Designing a minibinder against a ribonuclease HI family protein

The target, a ribonuclease HI family protein from a Nitrospirales bacterium: MGLKKLDFILYCDGACRGNPGPSSYGVIARLSDQTEVGRGGMFLGSGTNNSAEWQGAVGALKFTEEVMEGPAPRVGLLTGLAVGRVIIRMDSLLVVNQMTGAWKIKEPRLRVFYNQAIAIVQKLNIPVEFEWVPREQNAEADNIANQCLDQRSTVGVRLSGKPGSGHVQVLETP

The starting binder, 78 residues long: PISDETEDKFQKLMAKAQKLLSRGGNEEQEARLEELMDKFFELDEAADDDLSDERQQEVADILEELEALIEEMKKEQQ

Predicted complex (target, then binder):
Amino acid sequence: MGLKKLDFILYCDGACRGNPGPSSYGVIARLSDQTEVGRGGMFLGSGTNNSAEWQGAVGALKFTEEVMEGPAPRVGLLTGLAVGRVIIRMDSLLVVNQMTGAWKIKEPRLRVFYNQAIAIVQKLNIPVEFEWVPREQNAEADNIANQCLDQRSTVGVRLSGKPGSGHVQVLETP
Amino acid sequence: PISDETEDKFQKLMAKAQKLLSRGGNEEQEARLEELMDKFFELDEAADDDLSDERQQEVADILEELEALIEEMKKEQQ
Repeated sequence: MGLKKLDFILYCDGACRGNPGPSSYGVIARLSDQTEVGRGGMFLGSGTNNSAEWQGAVGALKFTEEVMEGPAPRVGLLTGLAVGRVIIRMDSLLVVNQMTGAWKIKEPRLRVFYNQAIAIVQKLNIPVEFEWVPREQNAEADNIANQCLDQRSTVGVRLSGKPGSGHVQVLETP
Repeated sequence: PISDETEDKFQKLMAKAQKLLSRGGNEEQEARLEELMDKFFELDEAADDDLSDERQQEVADILEELEALIEEMKKEQQ
């Protein structure tokens, strides 16, 4: 009898008030059995809608990396499980299509985020898929992003890292 | 700037069109979809507080052409 196999599913969303304007992203991560692994978001300062969306995707991948490969104690949450694949869900068709190669990346600033994302995907050694979802199916990530904008700060349920580190913060069990 | 509602509509239509194209679209339909995507992306990237009447009409035209392409592919695939 092998390990139970589940997908690791992240929803992420970027938000920006004005274009350019104050921006943020939100991430929520669950296993395919609906078990919540973590959630959090980050205030990004001034940005564009598309740069916020891209930073959300990179943030989701950084969180995935910390859960799968980091020294953090969060490995216990996944004890007895095999992760079959990672699915990043977004309501930004731009990010999804640029990650899959369906759209060219014409903006140098967005290419920086793409390069960061690809580097993480290559390290994970687990299939990573990007999937577009309609806005109605991304409300939780959107709400987290908006909390970050309202508070102009990092948001999370339980925090393990230093505030303002530039990483999606991983929930810890007390 | 293009409203959140208009952007959401575009993305839903584009996702539907891409799905139909993968099922049985042709090269001409693929090129039309790519052109619509490029046009919308350029308008969406403009750092502009308000869209001019001409740009607003361009957005409306893109949405109409996208809807027409979707209907065309649906009819061909029965």

At the outset, the binder's first helix lies against the target's hydrophobic L93, W103 and W132 and its charged R135 and E136. The second helix meets target W103, L94 and N50. Every structure and effect on binding described here is computed, not measured.

Is M37->G, in the second helix, an upgrade over the starting design? Yes, it is a predicted upgrade. Methionine rests against target W103, whereas glycine hardly reaches it. Giving up a hydrophobic contact may help here by leaving room for the large tryptophan ring. This design becomes the current lead.

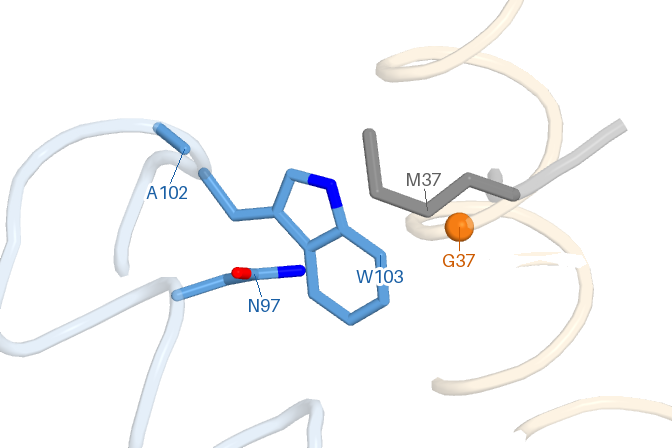
M37->G beside target N97, A102 and W103, with the old side chain gray, the new residue orange and the target's residues blue. Only one of the repeated predictions is pictured each time, with dashes for its possible hydrogen bonds; the discussion ignores those that don't recur across predictions.

Is Q11->I, in the first helix, harmful or helpful to the complex? It is predicted to be very harmful. Glutamine hydrogen-bonds to target W132 and to the backbone of target D91 and L93. Isoleucine's side chain cannot make such bonds, which may be why the binder has no reliable placement.

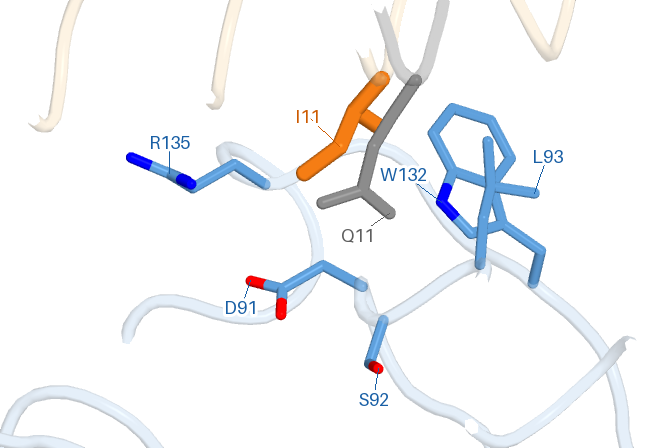
Q11->I with target D91, S92, L93 and W132.

Would D8->E, in the first helix, leave the binder binding any differently from the current lead? Yes, it is expected to bind far more weakly. Aspartate lies against target R135, near the like charge of target E136. A longer acid might worsen that repulsion, but the modelled complex is too uncertain to tell.

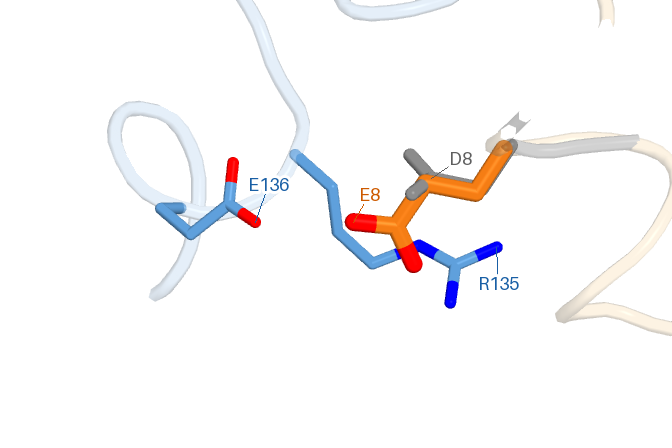
D8->E laid onto the earlier design's pose, with target R135 and E136.

What's the likely effect of D8->K? Likely a large loss in binding, again without a dependable pose. Lysine could attract target E136, but it brings a positive charge beside target R135. Since longer residues of either charge fare badly, aspartate's compactness may matter.

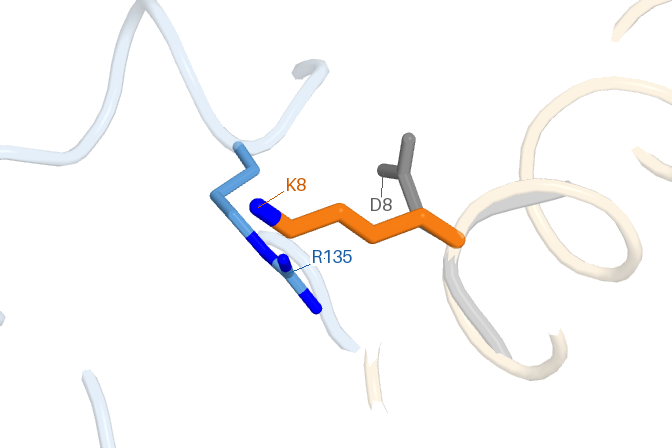
D8->K laid onto the earlier design's pose, with target R135.

Is D38->H, in the second helix, an upgrade over the current lead? Yes, the prediction is a large upgrade. Aspartate's salt bridge to target K106 gives way to histidine packing against that lysine. New hydrogen bonds also join binder E34 to the backbone of target K104, and binder E45 to target N19 and T48. The ring may help the whole helix seat better, and the substitution is kept.

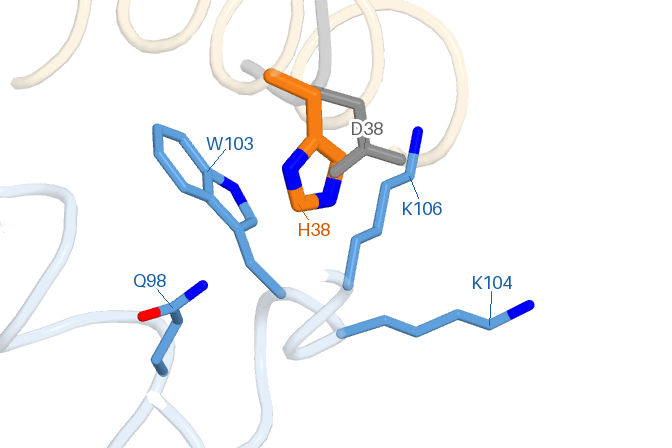
D38->H with target Q98, W103, K104 and K106.

Does Q11->K harm or help the complex? It does severe harm in the prediction, and no trustworthy pose emerges. Lysine can donate hydrogen bonds, but it is longer and charged, so it probably cannot reproduce the amide's fit against target D91, L93 and W132.

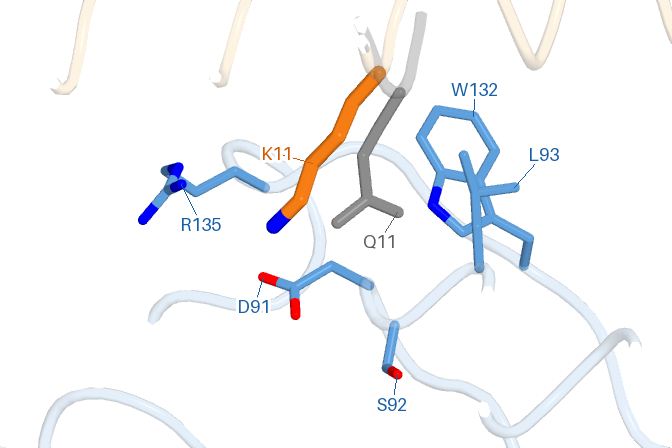
Q11->K with target D91, S92, L93 and W132.

Would E45->D, at the end of the second helix, make any difference to binding? Yes, the binder is predicted to hold on more strongly. Aspartate keeps the hydrogen bonds to target N19, T48 and N50, adds one to the backbone of target N49, and forms a salt bridge with target R109, despite sitting near the target's acidic E107. The backbones of binder F41, D44 and D48 gain bonds to target N50, N49 and N19, respectively. The shorter acid seems to draw this stretch closer, and it joins the current lead.

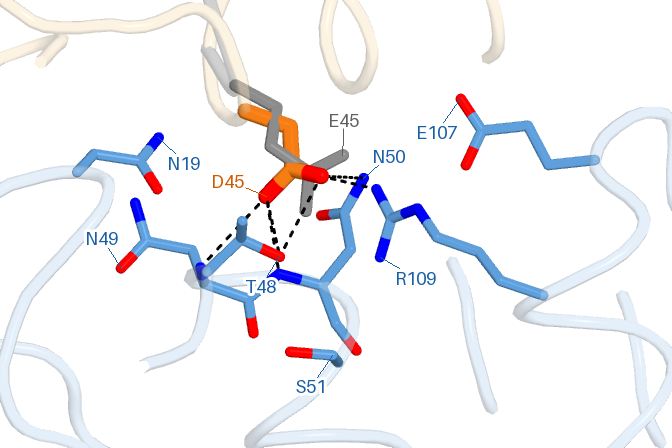
E45->D with target N19, T48, N49, N50, E107 and R109.

What's the likely effect of E34->D, in the second helix? Likely a loss in binding. Both acids touch target W103, but aspartate lacks the hydrogen bond to the backbone of target K104, presumably because it falls short. Binder D44 also loses its bond to target N49.

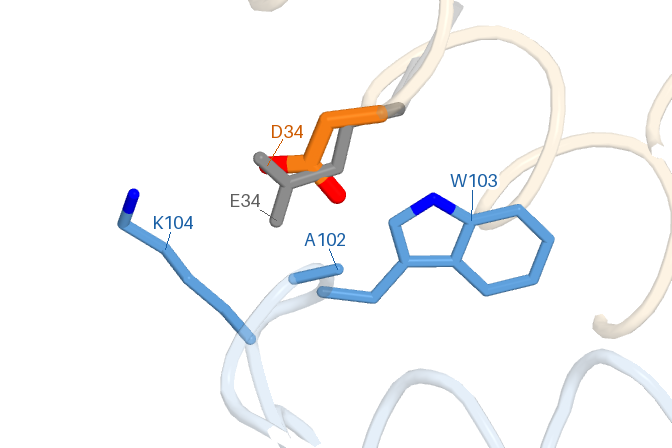
E34->D with target A102, W103 and K104.

Is K75->R, in the third helix, an upgrade? No, it is computed to be a sideways move. Neither residue makes lasting contact with the target. The salt bridge between binder D45 and target R109 disappears at no evident cost, and the current lead stays as it is.

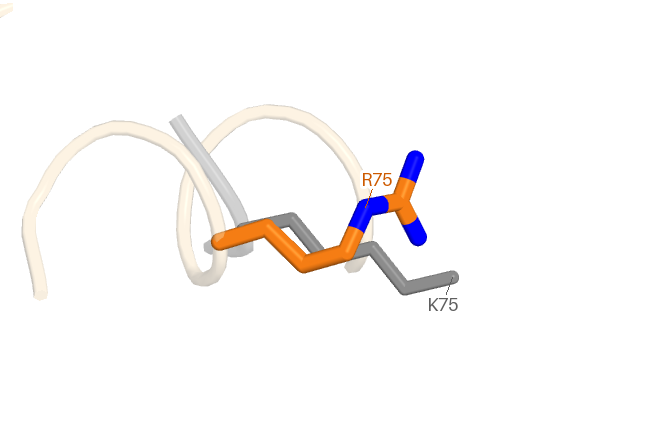
K75->R, with no target residue close enough to draw.

Is A15->E, in the first helix, harmful or helpful? Very harmful, as modelled. Both residues lie against target W132, but glutamate puts bulk and charge on an aromatic surface that probably prefers a small nonpolar partner. Farther away, binder D48 loses packing and a hydrogen bond with target N19.

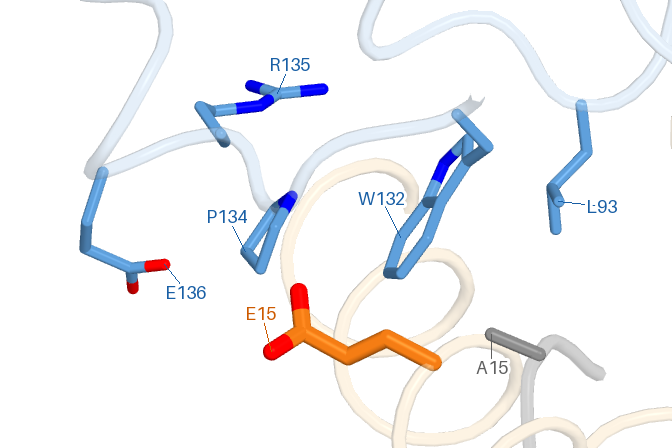
A15->E with target L93, W132, P134 and E136.

Would K12->P, also in the first helix, change how the binder binds? Yes, weaker binding is expected. Proline still touches target W132 but gives up lysine's salt bridge with target E136, and it may distort the helix. Gains elsewhere, including a salt bridge from binder D8 to target R135, do not appear to compensate.

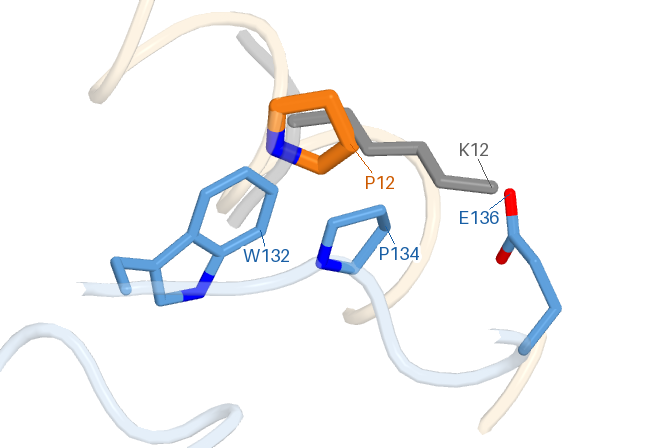
K12->P with target W132, P134 and E136.

What is A46->T, in the loop after the second helix, likely to do? Likely nothing much to binding. Alanine's backbone hydrogen-bonds to target N19, while threonine only grazes that residue. This bond appears dispensable, and the current lead keeps alanine.

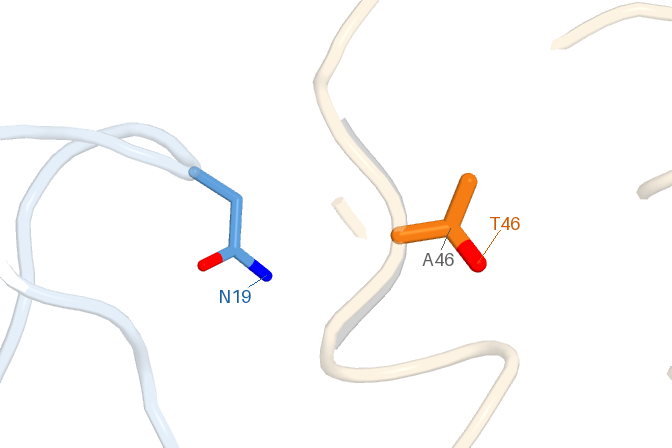
A46->T with target N19.

Is D48->S, in the same loop, an upgrade? No, it is a predicted sideways move and is not kept. Aspartate nestles against target G18 and N19 and hydrogen-bonds to the latter's backbone, whereas serine scarcely meets N19. The contacts do not explain why this costs so little.

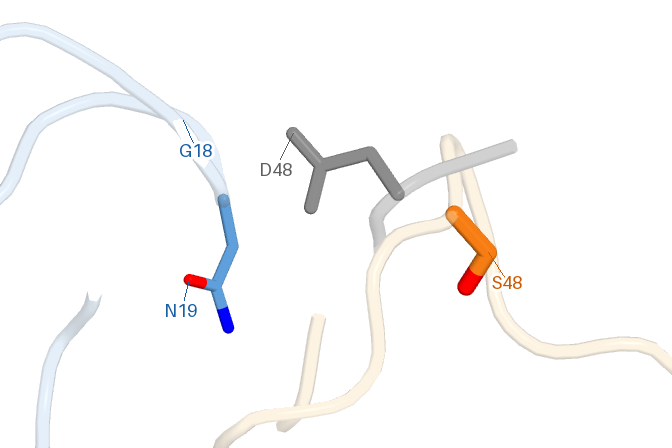
D48->S with target G18 and N19.

Does G37->W help or harm the complex? It is computed to do great harm. Tryptophan gains packing against target L94 and W103, but binder E34 loses its hold on target W103 and K104, and binder F41 its bond to target N50. With glycine also ahead of methionine, bulk here seems to keep neighboring residues from settling.

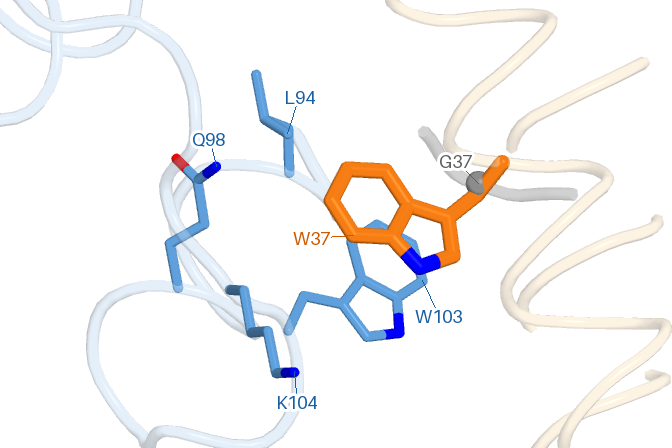
G37->W with target L94, Q98, W103 and K104.

Would Q18->L, in the first helix, leave the binder binding any differently? No, essentially no differently in the prediction. A hydrogen bond to target N97 is traded for hydrophobic contact with target L93. Binder H38 also gains contact with target K104, while binder D45 loses a bond to target N50. These changes may cancel out, and glutamine stays.

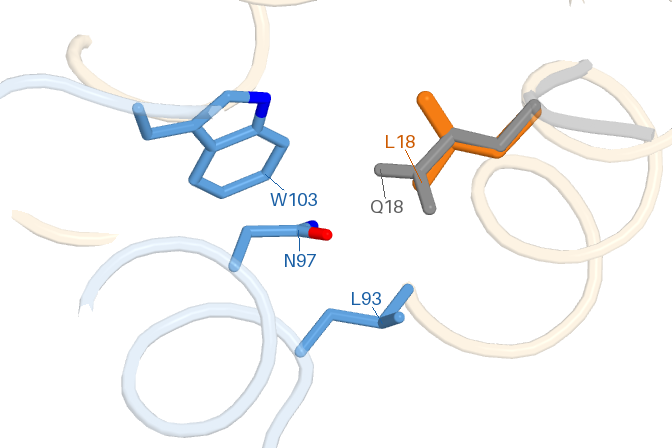
Q18->L with target L93, N97 and W103.

What's the likely effect of the loop substitution A47->T? Likely no real change. Alanine just brushes target N19, and threonine brushes both N19 and P20, probably too lightly to matter. The substitution is not carried forward.

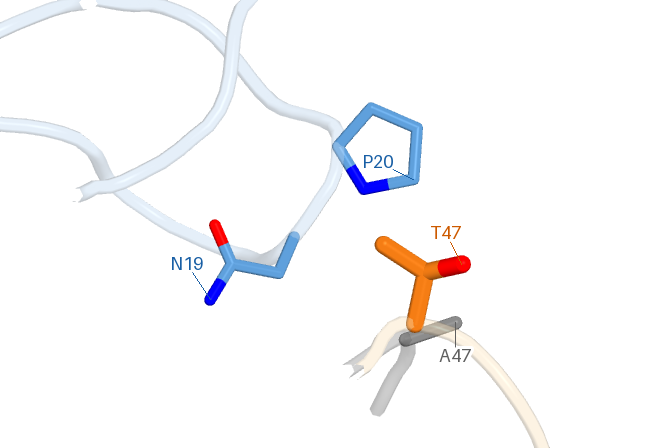
A47->T with target N19 and P20.

Is Q11->L an upgrade over the current lead? No, it is a steep predicted downgrade. Leucine rests against target L93 but loses the hydrogen bonds to the backbone of target D91 and L93. Neither it nor binder K12 now packs against target W132. As with isoleucine and lysine, the missing amide is the likely cause.

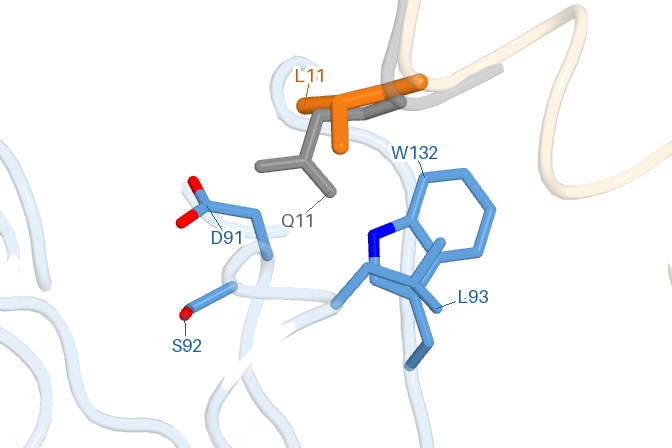
Q11->L with target D91, S92, L93 and W132.

The best design overall carries M37->G, D38->H and E45->D, and is predicted to bind far better than the starting binder. Its sequence: PISDETEDKFQKLMAKAQKLLSRGGNEEQEARLEELGHKFFELDDAADDDLSDERQQEVADILEELEALIEEMKKEQQ

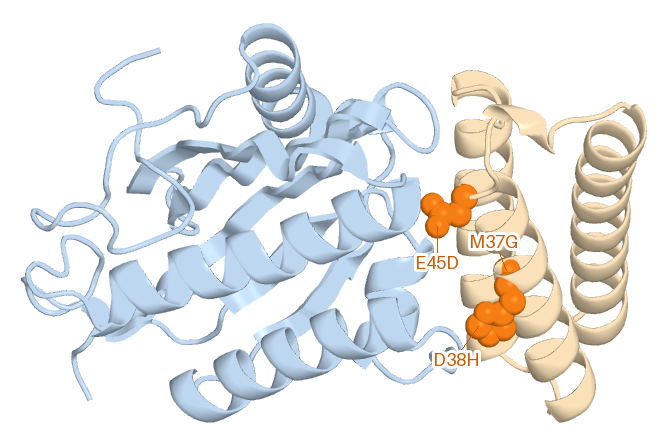
The final complex, with the target pale blue, the binder pale orange and the side chains that differ from the start as orange spheres.

What does this target want from a binder? On the first helix, the predictions favor glutamine at 11 to bond with the target's backbone at D91 and L93, and a compact aspartate at 8 against target R135. They also favor lysine at 12 to pair with target E136, and a small alanine at 15 on target W132. Binder M14 and, on the second helix, F41 cover the target's L93, L94 and W103, though no substitution tests them.

Along the second helix, the predictions favor glycine at 37 to leave room for target W103, and histidine at 38 against target K106. The preferred acid depends on the site: the longer glutamate at 34 reaches the backbone of target K104, while the shorter aspartate at 45 fits against target T48, N49 and N50.

The substitutions tried at binder positions 18, 46, 47, 48 and 75 make little predicted difference. The changes to avoid, by these predictions, are replacing the amide at 11, lengthening the side chain at 8, shortening it at 34, and placing proline at 12, glutamate at 15 or bulk at 37.